User: My target is a helix-turn-helix domain-containing protein from Aurantimonadaceae, and I have a 92-residue minibinder as a starting design.

Target: MTEAEAVSLKEAARRVRLSVDTIRRLNAKHGIGRQMGPRSPIEVSMPAVVMLRHGDLEALELLRLGRRQEPAVRRYLELAGSVQG

Starting binder: STYTRTATVEVTDKKGKTHTMTITLVSKPSDHKITSAVFDPKDRTAKVTFDGKVKAMDYFASGVDENGKEYDGVPMKNDDKNAVNVDLYPKQ

Predicted complex (target, then binder):
Amino acid sequence: MTEAEAVSLKEAARRVRLSVDTIRRLNAKHGIGRQMGPRSPIEVSMPAVVMLRHGDLEALELLRLGRRQEPAVRRYLELAGSVQG
Amino acid sequence: STYTRTATVEVTDKKGKTHTMTITLVSKPSDHKITSAVFDPKDRTAKVTFDGKVKAMDYFASGVDENGKEYDGVPMKNDDKNAVNVDLYPKQ
């Protein structure tokens, strides 16, 4: 996850029309976020959230592997930039 | 030009107790009708099958149980191209 792609739980929830609790649970289940310390806010990868919103676990795995040039990943990188937020 | 479909499933909790849940799916490009909906307690997901090929990305989903408790629905890909899995997450 690059720093340009990291968003708050609230921002991710707004952009994909899910509750904050649901984004938190998706992070717990799929490991799409980070917390820099125990008192720091949780951030999630916006492309990963969009992939999960579309049910595309294959793209998510490619993202985890660093395969960002794959067309299957690139389309979500673009969608994450265009999702209303 | 949006299409709303609903299905009722029986959901079994970890204690074996059953509850009903109404799942709502909303799609703009697809007017396919639901032919079945079955809850899988092992994966805690509802497999919703349609009368034709569908894509999970085309749907928004939600759920409400018999007590009015609300759920976010997350459409997930199924190997059956006529079906979508809906993972259900309590909102509260």

Which site are we looking at?

Reply: A mostly helical surface, formed mainly by target residues between V16 and H30 and between L52 and L57. Every structure and outcome here is computed, and none is measured.

User: Could P75N/K77I in the binder weaken the interaction?

Reply: Yes, it is predicted to weaken it. The mutations replace a proline in strand 6 and remove a positive charge from the following loop. Neither the start nor this variant docks reliably, so contacts cannot explain the decline.

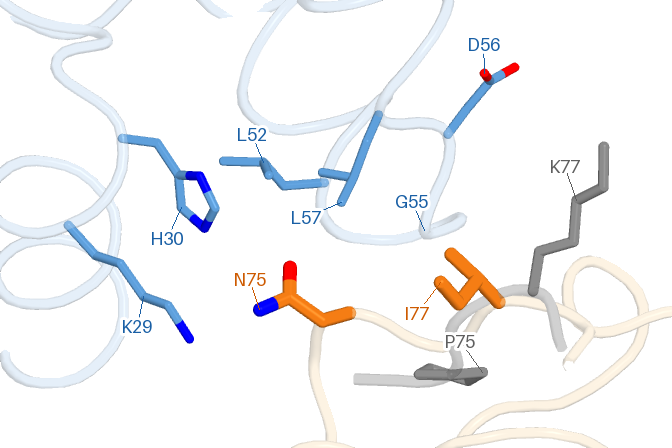
P75N/K77I near target K29, H30, G55 and D56, with the old binder overlaid on the new pose, old side chains gray, new ones orange and target residues blue. Only one of the repeated predictions is pictured each time, with dashes for its possible hydrogen bonds; the text counts only contacts that most of the models share.

User: What consequence does D72Q have?

Reply: Predicted binding becomes weaker than for the start. A neutral amide replaces an acid in strand 6, and the binder's placement remains uncertain.

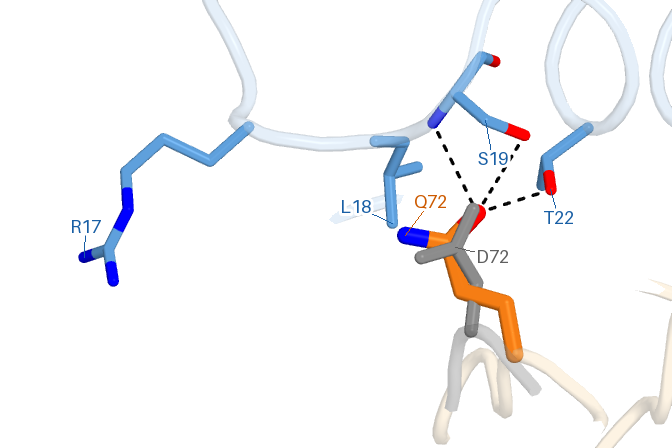
D72Q with target R17, L18, S19 and T22.

User: Should D72H/K77A be avoided?

Reply: Yes, modelled binding drops. An acid gives way to an imidazole ring and a lysine to a methyl group. With two mutations and no dependable pose, neither can be singled out.

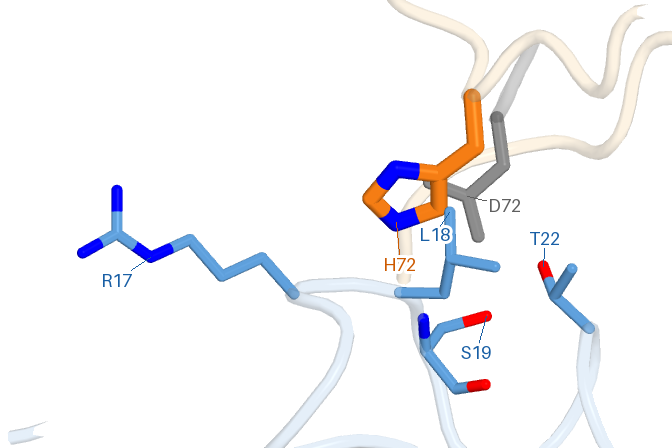
D72H beside target R17, L18, S19 and T22.

User: Suppose someone swaps in Y89D. Is that an upgrade?

Reply: No, a predicted downgrade. Strand 7 trades a broad aromatic ring for a small acid, but the docking is too uncertain to show what either touches.

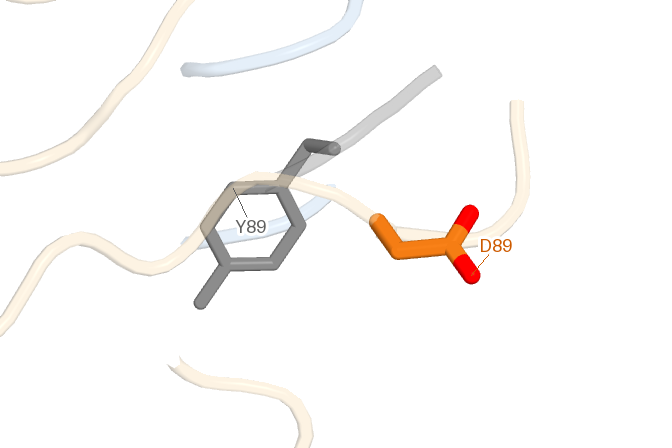
Y89D with the old binder overlaid on the new pose and no target residue close enough to draw.

User: Good or bad for binding: P75N alone?

Reply: Neither; predicted binding is about the same as for the start, which remains the best design so far. There is still no settled pose. The result suggests that the earlier P75N/K77I decline involves the isoleucine, alone or in combination.

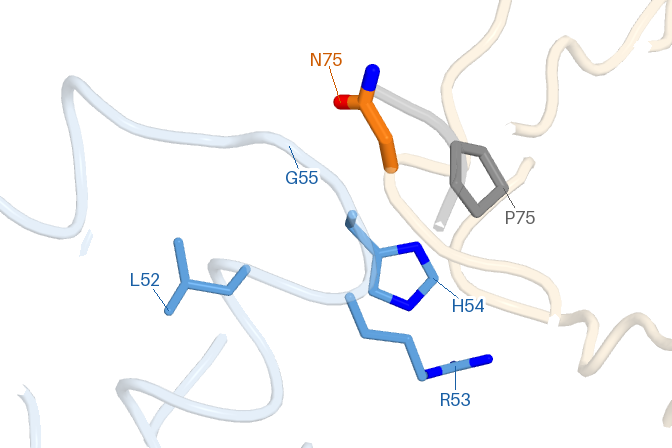
P75N with target L52, R53, H54 and G55.

User: Could D72W/P90S weaken the interaction?

Reply: Yes, weaker binding is expected. A bulky indole replaces the strand 6 acid, and a more flexible serine replaces proline in strand 7. No trustworthy contacts are available to explain the loss.

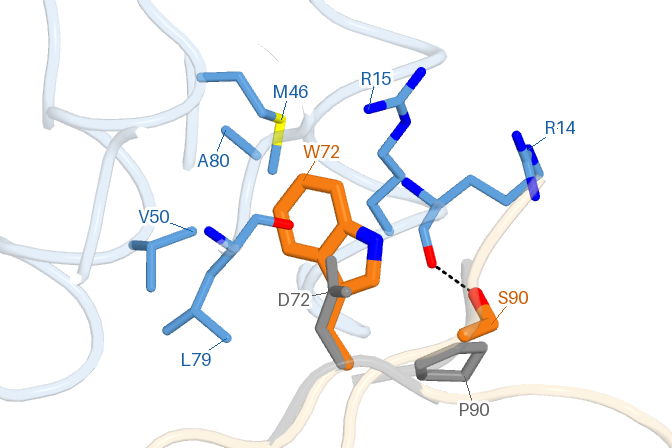
D72W/P90S near target R14, R15, M46 and V50, with the old binder overlaid on the new pose.

User: What does F60L/M76A do to binding?

Reply: It leaves predicted binding essentially unchanged, so the start is kept. Two hydrophobic side chains, in strands 5 and 6, become smaller. Because the binder has no clear placement, this says little about their value in a formed interface.

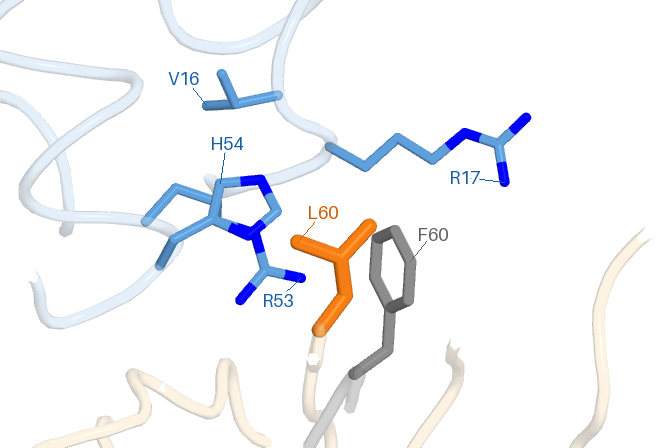
F60L with target V16, R17, R53 and H54.

User: Should D87E be avoided?

Reply: No, it boosts predicted binding, and this variant becomes the best design so far. The binder now adopts a well-defined pose. Its E87, in strand 7, lies against target K29, forms a salt bridge with it and hydrogen-bonds to target H30.

Aspartate and glutamate carry the same charge, so the likely difference is reach. One extra methylene may let the carboxylate meet both partners on the target helix.

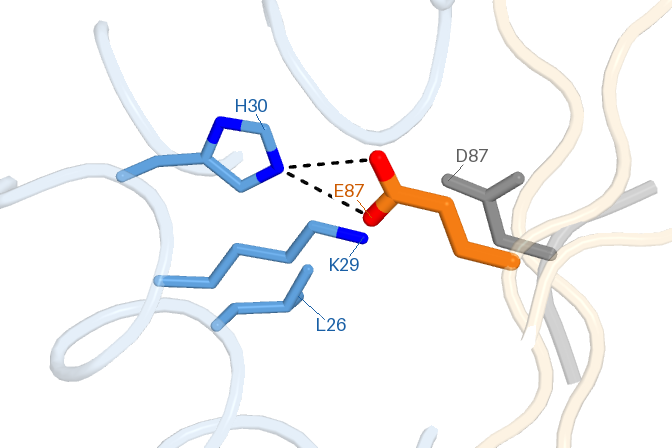
D87E with target L26, K29 and H30.

User: Would adding D72I/E87K to that design be an upgrade?

Reply: No, a large predicted downgrade, and the defined pose is lost. Beforehand, binder D72 rests against target L18 and T22 and hydrogen-bonds to target S19, its backbone and T22. An isoleucine side chain cannot make those bonds. Lysine at 87 also puts a positive charge where the acid paired with target K29. Either mutation could be responsible.

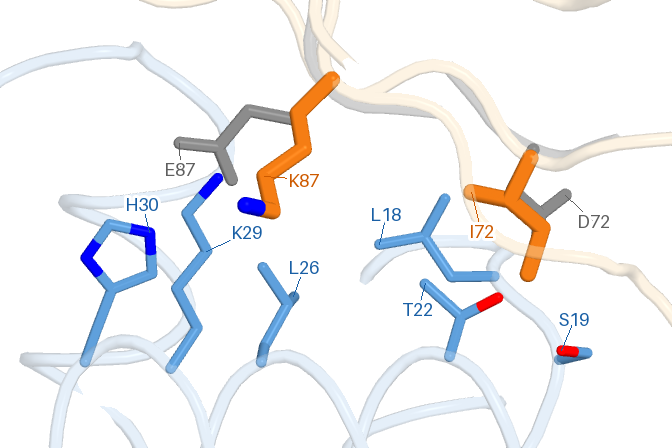
D72I/E87K overlaid on the earlier pose, with target L18, S19, T22, K29 and H30.

User: Good or bad: E87Y/P90D?

Reply: Bad, with much weaker predicted binding and no reliable placement. Tyrosine cannot reproduce the salt bridge to target K29, and aspartate replaces a proline that sits against target R25. An acid near arginine might look attractive, but it does not rescue this pair.

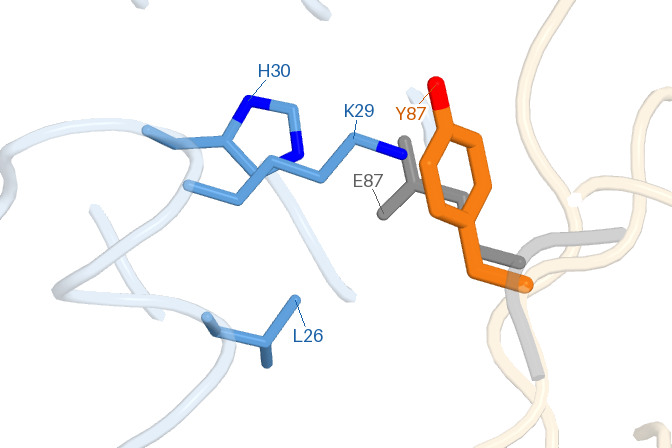
E87Y overlaid on the earlier pose, with target L26, K29 and H30.

User: Could K77N weaken the interaction?

Reply: Unlikely; it is predicted to strengthen it greatly, making K77N/D87E the best design so far. In this binder loop, lysine forms salt bridges with target D56 and E58. Asparagine gives those up, keeps the backbone-to-backbone hydrogen bond with target G55 and adds another bond to that glycine's backbone.

Elsewhere, binder V74 gains contact with target L26 and the backbone of binder P90 bonds to target R25, while binder D72 stops packing against target T22. A short amide may suit the exposed backbone of the target loop in this design, though the gain could also reflect the wider adjustment.

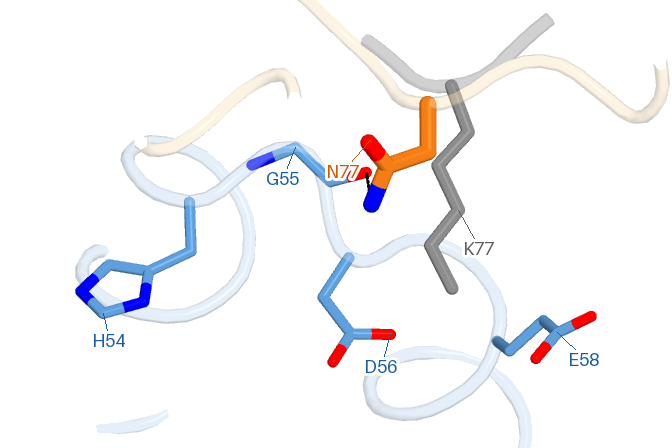
K77N with target H54, G55, D56 and E58.

User: What consequence does A56N have?

Reply: Modelled binding becomes much weaker. Binder A56, in a loop, only grazes target R53, H54 and G55. Asparagine presses against G55 and hydrogen-bonds to its backbone, but the backbone bonds from binder D43 to target K29 and from binder P90 to target R25 disappear. Binder M76 exchanges contact with target G55 for H30, and binder D72 again packs against target T22.

The larger side chain seems to shift the binder, so one new local bond comes at a cost across the interface.

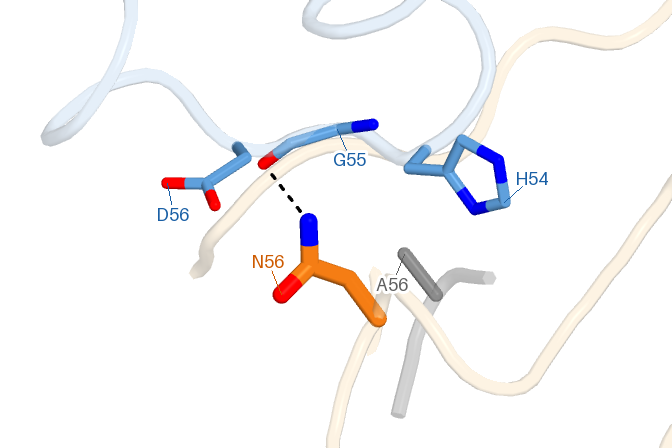
A56N with target H54, G55 and D56.

User: Should E87R be avoided?

Reply: Yes, predicted binding drops sharply, and the binder no longer docks convincingly. Glutamate's salt bridge to target K29 and hydrogen bond to target H30 are gone, and arginine plausibly repels that lysine. As a single mutation, this shows that a long side chain alone is not enough here.

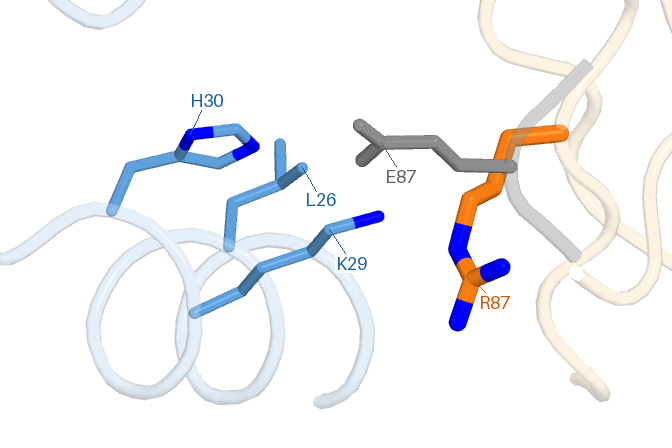
E87R with target L26, K29 and H30.

User: Suppose someone swaps in A56L/E87N. Is that an upgrade?

Reply: No, a steep predicted downgrade, with no dependable pose. Leucine adds bulk where alanine just brushes target R53, H54 and G55, while asparagine is shorter than glutamate and has no charge to offer target K29. Both explanations fit earlier variants, but this one cannot separate them.

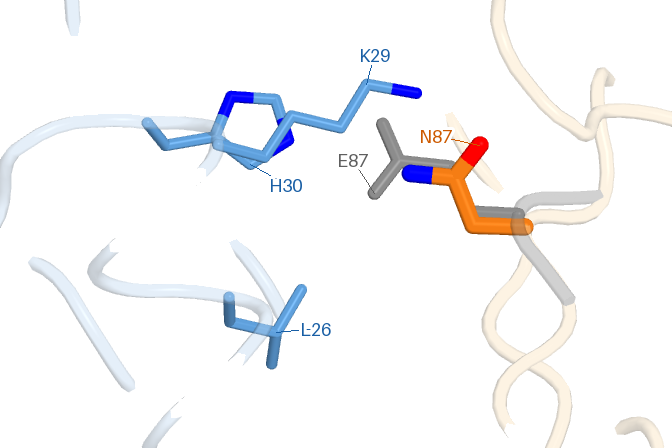
E87N overlaid on the earlier pose, with target L26, K29 and H30.

User: Good or bad for binding: D72E?

Reply: Good; predicted binding improves, and D72E/K77N/D87E is the best design so far. Glutamate keeps aspartate's hydrogen bonds to target S19 and T22. It also packs against target L18 and bonds to the S19 backbone, contacts that aspartate makes in the D87E design but lacks here.

The longer acid probably reaches this loop-to-helix junction more comfortably. The gain comes despite losing the contact between binder V74 and target L26, and the backbone bonds from binder Y59 and P90 to target R53 and R25, respectively.

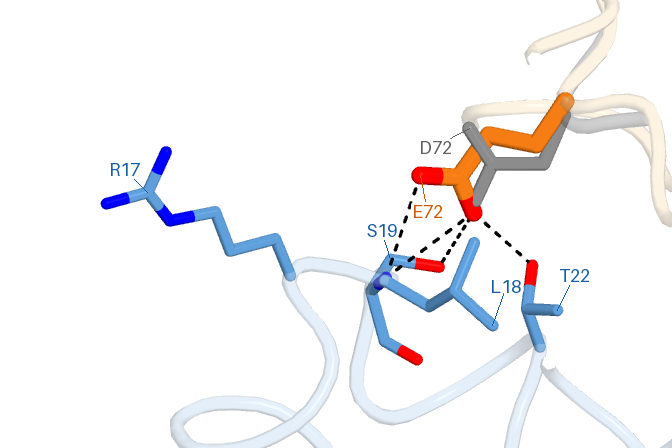
D72E with target R17, L18, S19 and T22.

User: Could H19T/N77K weaken the interaction?

Reply: Unlikely; it is expected to strengthen it, and both mutations are carried forward. Binder position 19, in strand 2, has no consistent target contact as either histidine or threonine. The restored K77 keeps the backbone-to-backbone bond with target G55 and loses asparagine's additional bond. It also lies against target G55 and D56 and forms a salt bridge with D56.

Binder Y59 regains its backbone bond to target R53, binder V74 meets target L26 again, and binder F60 gains contact with target R17. Since asparagine is strongly favored in the earlier comparison, the preference at 77 may depend on the rest of the binder, or H19T may help indirectly. Neither mutation can take the credit alone.

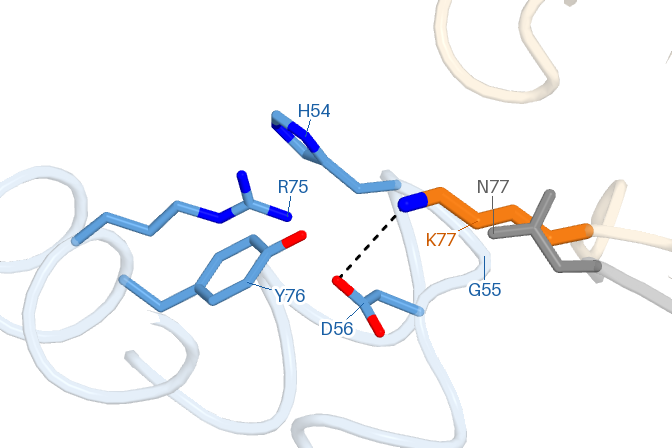
N77K with target H54, G55, D56, R75 and Y76.

User: Which design is best overall?

Reply: The one carrying H19T/D72E/D87E, with the original lysine back at 77. Its predicted binding is far better than the start's, and its interface is modelled with confidence.

Final binder: STYTRTATVEVTDKKGKTTTMTITLVSKPSDHKITSAVFDPKDRTAKVTFDGKVKAMDYFASGVDENGKEYEGVPMKNDDKNAVNVELYPKQ

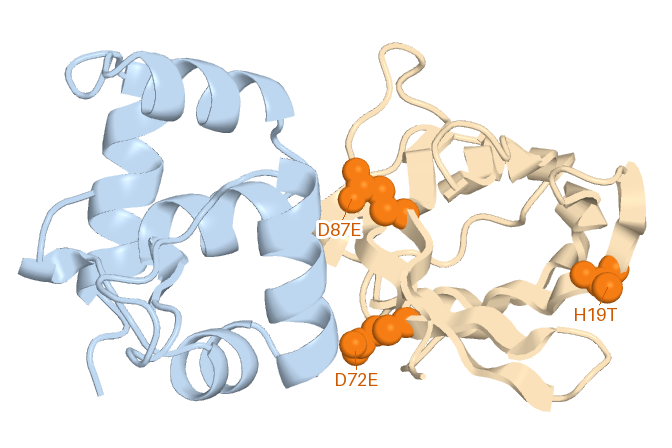
The whole final complex, with the target pale blue, the binder pale orange and the side chains that differ from the start as orange spheres.

User: What does this target want from a binder?

Reply: The predictions favor two glutamates. The clearest is binder E87, pairing with target K29 and H30. The other is binder E72, which hydrogen-bonds to target S19 and T22 and rests against L18.

The favored design also covers the site with hydrophobic and aromatic side chains. Binder V74 meets target L18 and L26, binder M76 meets target L52, G55 and L57, and binder F60 meets target R17 and R53. Binder Y89 covers target T22, R25 and L26, with binder P90 also against R25 and binder M57 against target H54. No single mutation tests these in the docked interface.

Backbone hydrogen bonds join binder D43 to target K29, binder M57 and Y59 to target R53, and binder position 77 to target G55. Either lysine or asparagine can serve at 77, apparently depending on context.

The predictions favor keeping binder position 56 small, and avoiding a shorter, neutral or positive side chain at 87. They also favor retaining the acid at 72, although its removal is tested only before a clear pose emerges or alongside another mutation.